The binder covers a patch of a glutaredoxin from Gammaproteobacteria made up of an exposed strand and the loops and helices around it. Hydrophobic side chains lie along the middle of this surface, with charged ones around the rim.

Target sequence: MKIYLYHHCPFCIKVRLIADLSKLDYEIVFLANDDEKAHIDRIGSKQVPFLEKNDGTFIKESNDICQYISELQNYPIANSSIDENIKNLTAEMLQHFRRVVYPRIPHHPKNECDFPTQSAKDYFIKKKSAYIGDMDTLLKNPPYDSIQAINKIMAKIDPYIKTPFINGEKFSWDDINIFPLFFIATMAKDLIDIPGNITKYIKSIENQTNIELY

Starting minibinder, 69 residues: MRYRYEAETAEAAVALVRRQERRERRRPPPPGDTFTFVLDAEDTTEDERDAVARFVGERPPRYRFEILT

Computed backbone of the complex, before any changes:
Amino acid sequence: MKIYLYHHCPFCIKVRLIADLSKLDYEIVFLANDDEKAHIDRIGSKQVPFLEKNDGTFIKESNDICQYISELQNYPIANSSIDENIKNLTAEMLQHFRRVVYPRIPHHPKNECDFPTQSAKDYFIKKKSAYIGDMDTLLKNPPYDSIQAINKIMAKIDPYIKTPFINGEKFSWDDINIFPLFFIATMAKDLIDIPGNITKYIKSIENQTNIELY
Amino acid sequence: MRYRYEAETAEAAVALVRRQERRERRRPPPPGDTFTFVLDAEDTTEDERDAVARFVGERPPRYRFEILT
Repeated sequence: MKIYLYHHCPFCIKVRLIADLSKLDYEIVFLANDDEKAHIDRIGSKQVPFLEKNDGTFIKESNDICQYISELQNYPIANSSIDENIKNLTAEMLQHFRRVVYPRIPHHPKNECDFPTQSAKDYFIKKKSAYIGDMDTLLKNPPYDSIQAINKIMAKIDPYIKTPFINGEKFSWDDINIFPLFFIATMAKDLIDIPGNITKYIKSIENQTNIELY
Repeated sequence: MRYRYEAETAEAAVALVRRQERRERRRPPPPGDTFTFVLDAEDTTEDERDAVARFVGERPPRYRFEILT
């Protein structure tokens, strides 16, 4: 069984989280960000993550892959129970991440498996600049308003975050949907003050998985 | 864990091997972890593939090489 992914991709982190926690026996396949052929030849479109079953068939959607692993490994995913205001705050925070964190993605040493060449970096920069703005400018001059918004949001959500899982003892869709945001936030620890409960939670996940925080 | 890294060029494959070596200096891998570097045969020469195979072969047995056909 193979899972094709990028290290930096939040949708890929959803799948890695349940795959590792459920102790799935699989191979991680890192693809270069500009390798369109690797996706198109297998699944007919440029997207990650995707899972190759042992029979050679594919599953293409991150939530469908998570549900498949849950059923295969008999590892339940509880329903979301976190406060709706926290969900709204995490959605807002993601918009600010696009201006503060995403400009760092192609340059971070831990993302070298996604960007092994300048062509892979240029591909990502061109694609993302079309909707978030000039990434080189954002990298050199991180927007202060977005940094403050992220830090304010982190402080508001921190009291709701438990360990080992967000809602306590049960692994849920809240972990699948929210942990990836905390994961990508670790790319910008010089700008983002990750609070104590969130720090304890993400370290607990790192210790139980093959996911390497930034 | 079993890691696979797909590369389109010999230079990318070598770069991925060297990056894995740098990661291992910071964090030794758990026993049993393997790293397979997969080089696409399309647009590579036999000499390039042989050079990468030798380069990987000079590393410990957890470093593996394959050709994607």

All structures here are computed, and every effect on binding is an estimate that no experiment has tested.

## E6I

What happens when binder Glu6, on the first strand, becomes isoleucine? The glutamate rests against target Val29 and Leu31, shares a backbone hydrogen bond with Phe30, and forms a salt bridge with Arg42, though it also lies near the acidic Asp35.

The variant is predicted to bind far worse, so the starting design remains the current lead. No reliable bound arrangement emerges, leaving no new contacts to inspect. Losing the salt bridge may contribute, and the branched isoleucine may also fit poorly here.

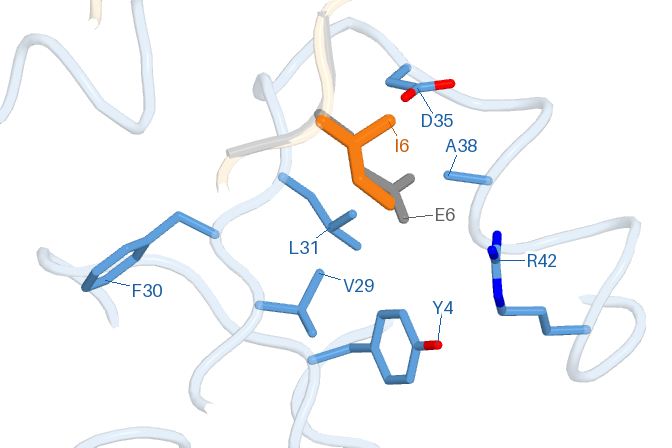
E6I, with the old side chain in gray, the new one in orange, and target residues including Val29, Leu31 and Arg42 in blue. Each close-up shows one of several predicted models, with close polar atoms joined by dashes; only those that persist from model to model count as bonds in the text.

## E8A

How does alanine fare in place of Glu8, a binder loop residue that touches target Asp35 and lies close to Asp34?

The substitution is expected to help, and this variant becomes the current lead. Ala8 makes no lasting contact with the target, so the benefit probably comes from removing a negative charge beside two others.

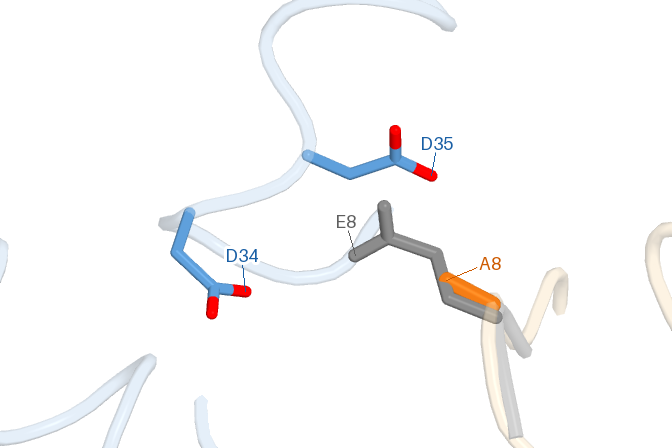
E8A beside target Asp34 and Asp35.

## Y5M

Can methionine stand in for Tyr5, which reaches from the binder's first strand to target Phe30 and Cys113?

The predicted loss is large, and Tyr5 stays. Met5 still meets Phe30 but not Cys113. Elsewhere, binder Ala12 loses touch with target Pro116, while binder Arg27 gains a salt bridge to target Glu212. A broad, rigid ring likely fills this space better than a slender, flexible chain.

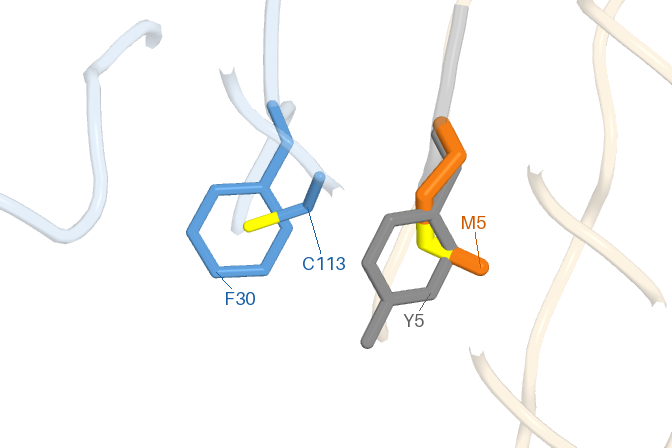
Y5M with target Phe30 and Cys113.

## A7F

Binder Ala7, on the first strand, has no consistent contact with the target. What does phenylalanine do there?

It is expected to hurt and is not kept. The ring only grazes target Pro116, and binder Arg2 and Arg4 both lose their salt bridges to target Glu27. The extra bulk may shift the strand while offering little packing in return.

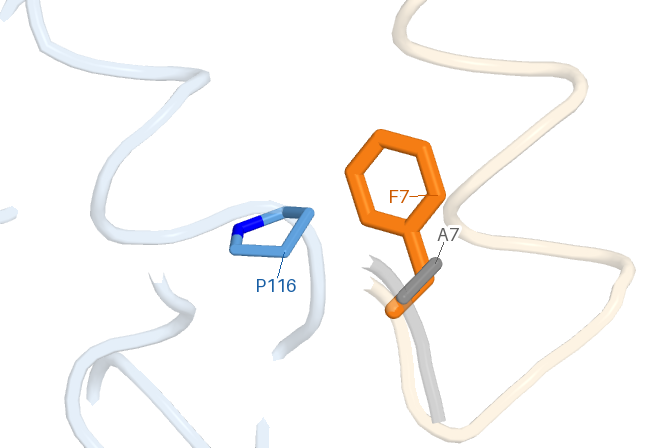
A7F near target Pro116.

## R19I

What if isoleucine replaces Arg19 on the binder's first helix? The arginine lies against target Glu112 and Cys113 and donates a hydrogen bond to the backbone of Lys110.

This variant is predicted to bind far better and becomes the current lead, carrying E8A with it. Ile19 sits against target Glu112 and Pro116. Binder Arg4 and Arg27 gain contacts with target Lys2 and Glu212 respectively, while binder Ala12 loses its packing against Pro116. The site may prefer a compact, nonpolar residue to a long, charged one that is costly to shield from water.

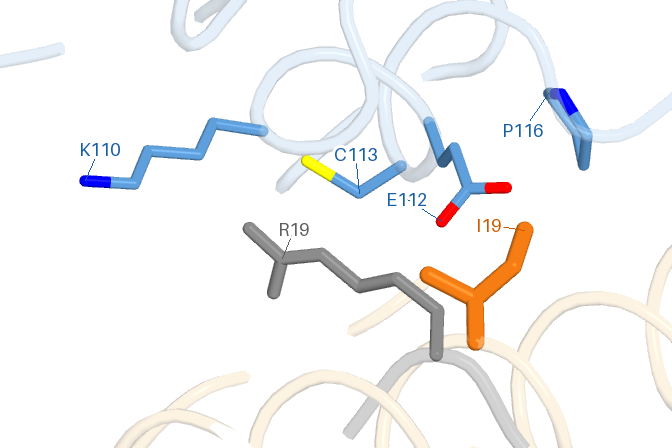
R19I among target Lys110, Glu112, Cys113 and Pro116.

## R27Q

Does it matter if Arg27, a binder loop residue touching target Glu212, becomes glutamine?

The change is predicted to be harmless but brings no gain, so the current lead stands. Gln27 only brushes Glu212, which suggests that this contact contributes little.

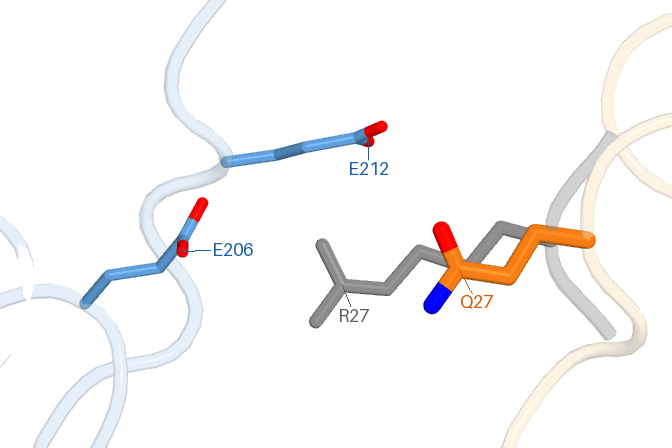
R27Q with target Glu206 and Glu212.

## E6G

What follows when glycine replaces binder Glu6, removing the side chain that meets target Val29, Leu31 and Arg42?

The result is a predicted loss, and Glu6 is retained. Gly6 keeps the backbone hydrogen bond with target Phe30, but the packing and salt bridge are gone. Backbone pairing alone seems unable to do the glutamate's job, and glycine's flexibility may also loosen the strand.

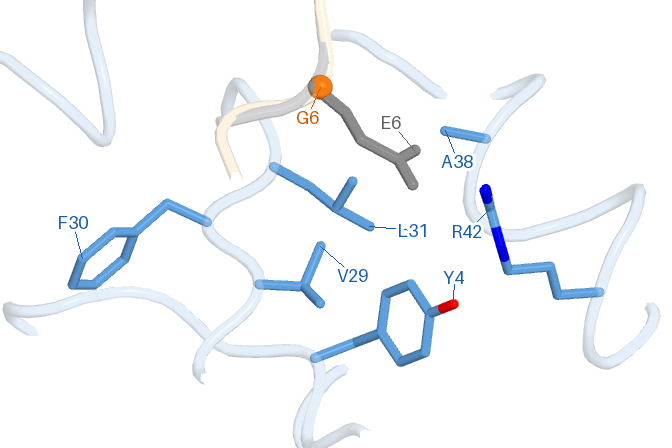
E6G with target Val29, Phe30, Leu31 and Arg42.

## R4W

How does tryptophan compare with Arg4 on the binder's first strand? The arginine contacts target Lys2, Glu27 and Val29, forming a salt bridge with Glu27 despite the nearby positive charge of Lys2. Its backbone pairs with target Ile28 and Phe30.

The variant is predicted to bind worse and is set aside. Trp4 preserves the packing and backbone bonds, with a hydrogen bond to Glu27 in place of the salt bridge. Binder Met1 loses contact with target Asn210, and binder Arg23 loses its salt bridge to target Glu212. The cost may lie in these wider shifts as much as at position 4.

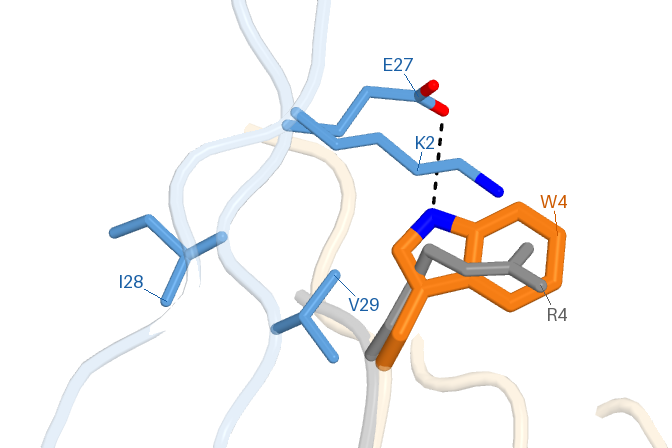
R4W against target Lys2, Glu27, Ile28 and Val29.

## R4M

Would methionine suit the place where binder Arg4 meets target Lys2, Glu27 and Val29?

This substitution is predicted to be harmful, so Arg4 stays. Met4 holds the backbone bonds and touches Glu27 and Val29, but gives up the salt bridge and the Lys2 contact. In this design, those interactions appear to outweigh any relief from repulsion by Lys2.

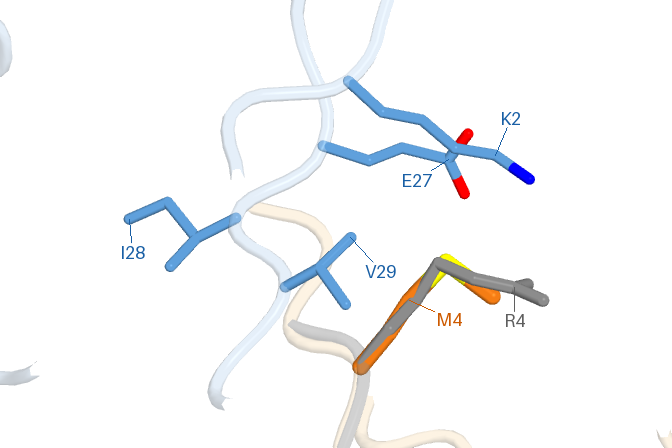
R4M against target Lys2, Glu27, Ile28 and Val29.

## Y3Q

Tyr3, on the binder's first strand, lies across target Ile28 and Phe30. What is the effect of glutamine here?

Binding is predicted to be worse, and the current lead keeps its tyrosine. Gln3 makes only glancing contact with either residue, and the salt bridge from binder Arg23 to target Glu212 disappears. A smaller, polar side chain probably covers this hydrophobic pair less well than a ring.

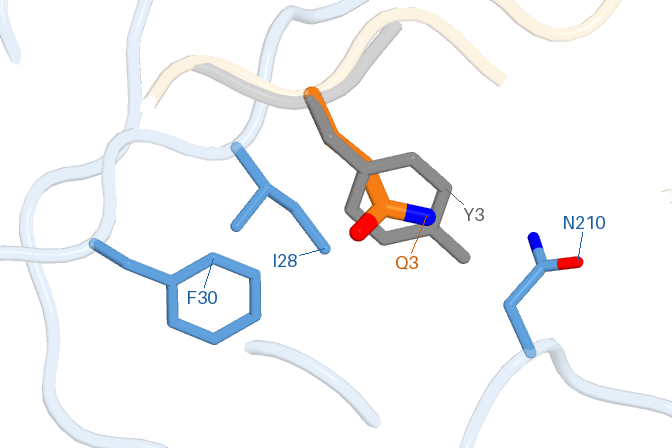
Y3Q with target Ile28, Phe30 and Asn210.

## D40R

What comes of reversing the charge of Asp40, which forms a salt bridge from the binder's second strand to target Lys37?

The reversal gives a predicted gain and joins E8A and R19I in the current lead. Arg40 bridges to target Asp35 while resting against Lys37, and binder Glu11 gains a contact with target Thr117. Together with E8A, this suggests that the area around Asp35 favors a less negative binder.

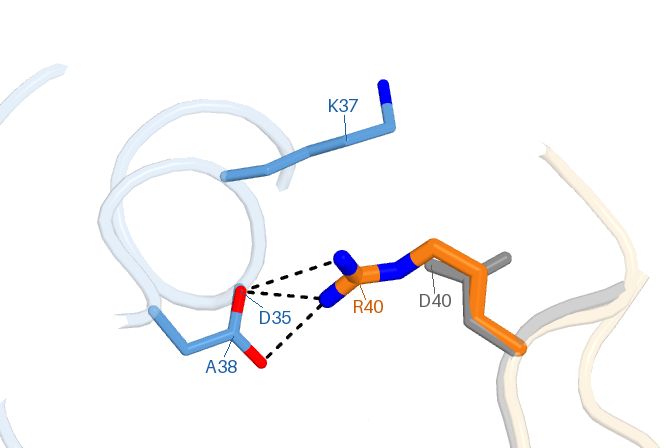
D40R near target Asp35, Lys37 and Ala38.

## I19A

What happens when binder Ile19, in contact with target Glu112 and Pro116, is trimmed to alanine?

Predicted binding is about the same, and Ile19 is retained. Ala19 touches only Glu112. The earlier gain at this position may therefore owe more to removing arginine than to the packing of isoleucine.

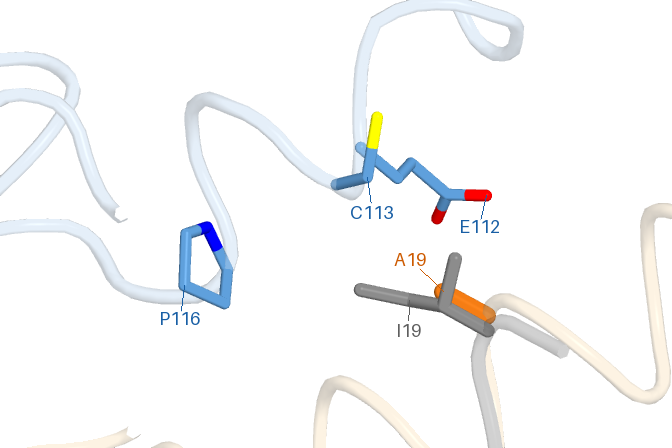
I19A with target Glu112, Cys113 and Pro116.

## A12S

Does serine make a difference at Ala12, where the binder's first helix skims target Pro116 and Thr117?

The substitution is expected to be neutral and is not adopted. Ser12 touches the same two residues just as lightly, so its hydroxyl apparently finds nothing useful to do.

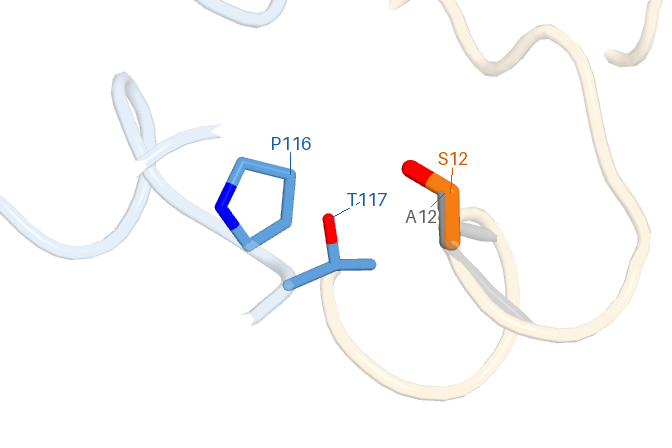
A12S beside target Pro116 and Thr117.

## R27M

In the current lead, binder Arg27 makes only faint contact with target Glu206 and Glu212. How does methionine fare there?

It is expected neither to help nor to hurt, and Arg27 stays. Met27 has no persistent contact with the target. As with glutamine, the position seems too peripheral to matter much.

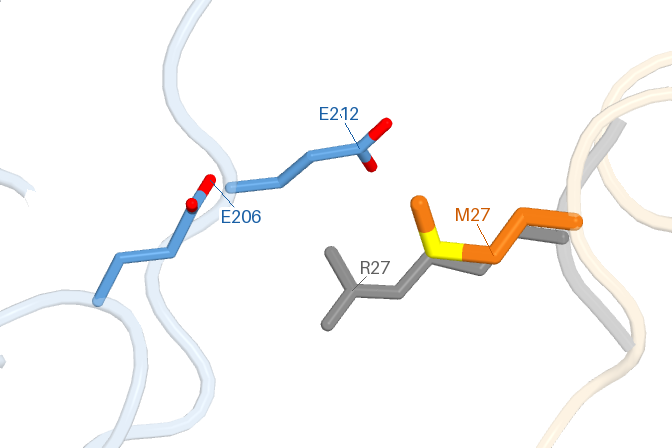
R27M with target Glu206 and Glu212.

## R4W alongside Arg40

What does tryptophan do at position 4 now that the binder carries D40R? Binder Arg4 still contacts target Lys2 and Val29 and bridges to Glu27.

This time the substitution is predicted to be harmless, though it does not displace the current lead. Trp4 again keeps the packing and backbone bonds and forms a hydrogen bond with Glu27. The only contact lost elsewhere is between binder Glu11 and target Thr117. Since the local contacts match those of the earlier R4W variant, they do not explain the different outcome, which may depend on the rest of the interface.

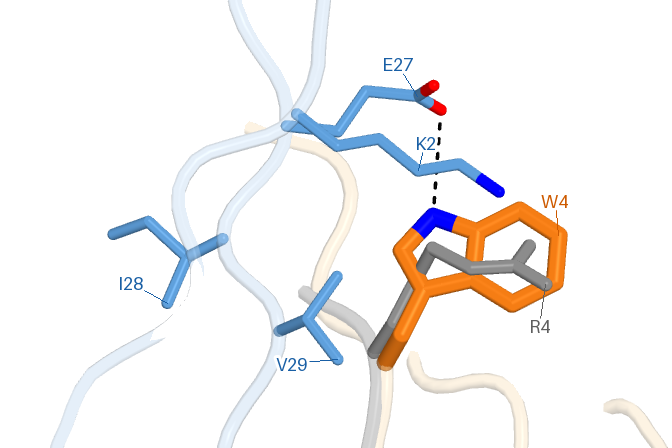
R4W with target Lys2, Glu27, Ile28 and Val29.

## The best design and what the target favors

The best design carries E8A, R19I and D40R. It is predicted to bind far better than the start, with a confidently modeled interface.

Its sequence: MRYRYEAATAEAAVALVRIQERRERRRPPPPGDTFTFVLRAEDTTEDERDAVARFVGERPPRYRFEILT

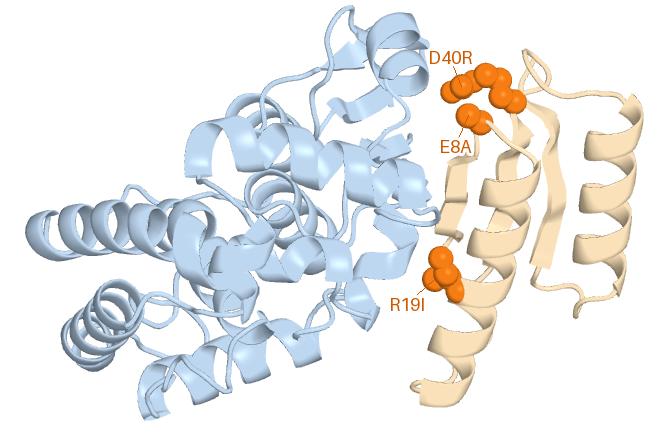
The whole final complex, with the target in pale blue, the binder in pale orange, and side chains that differ from the start as orange spheres.

The predictions favor a binder whose first strand pairs with the target backbone at Ile28 and Phe30. On that strand they favor aromatic rings at positions 3 and 5, covering target Ile28, Phe30 and Cys113, and a glutamate at position 6 that reaches target Arg42. Arginine is the most dependable choice at position 4, opposite target Glu27, although tryptophan matches it in one setting.

Beyond the strand, the models prefer a compact, nonpolar residue at binder position 19, where isoleucine and alanine do about equally well. Near target Asp35, they prefer a small, neutral residue at binder position 8 and arginine at position 40. Binder positions 12 and 27 tolerate the substitutions tried.

The predictions argue against acidic residues at binder positions 8 and 40, arginine at 19, a bulky ring at 7, and giving up the side chains of Tyr3, Tyr5 or Glu6.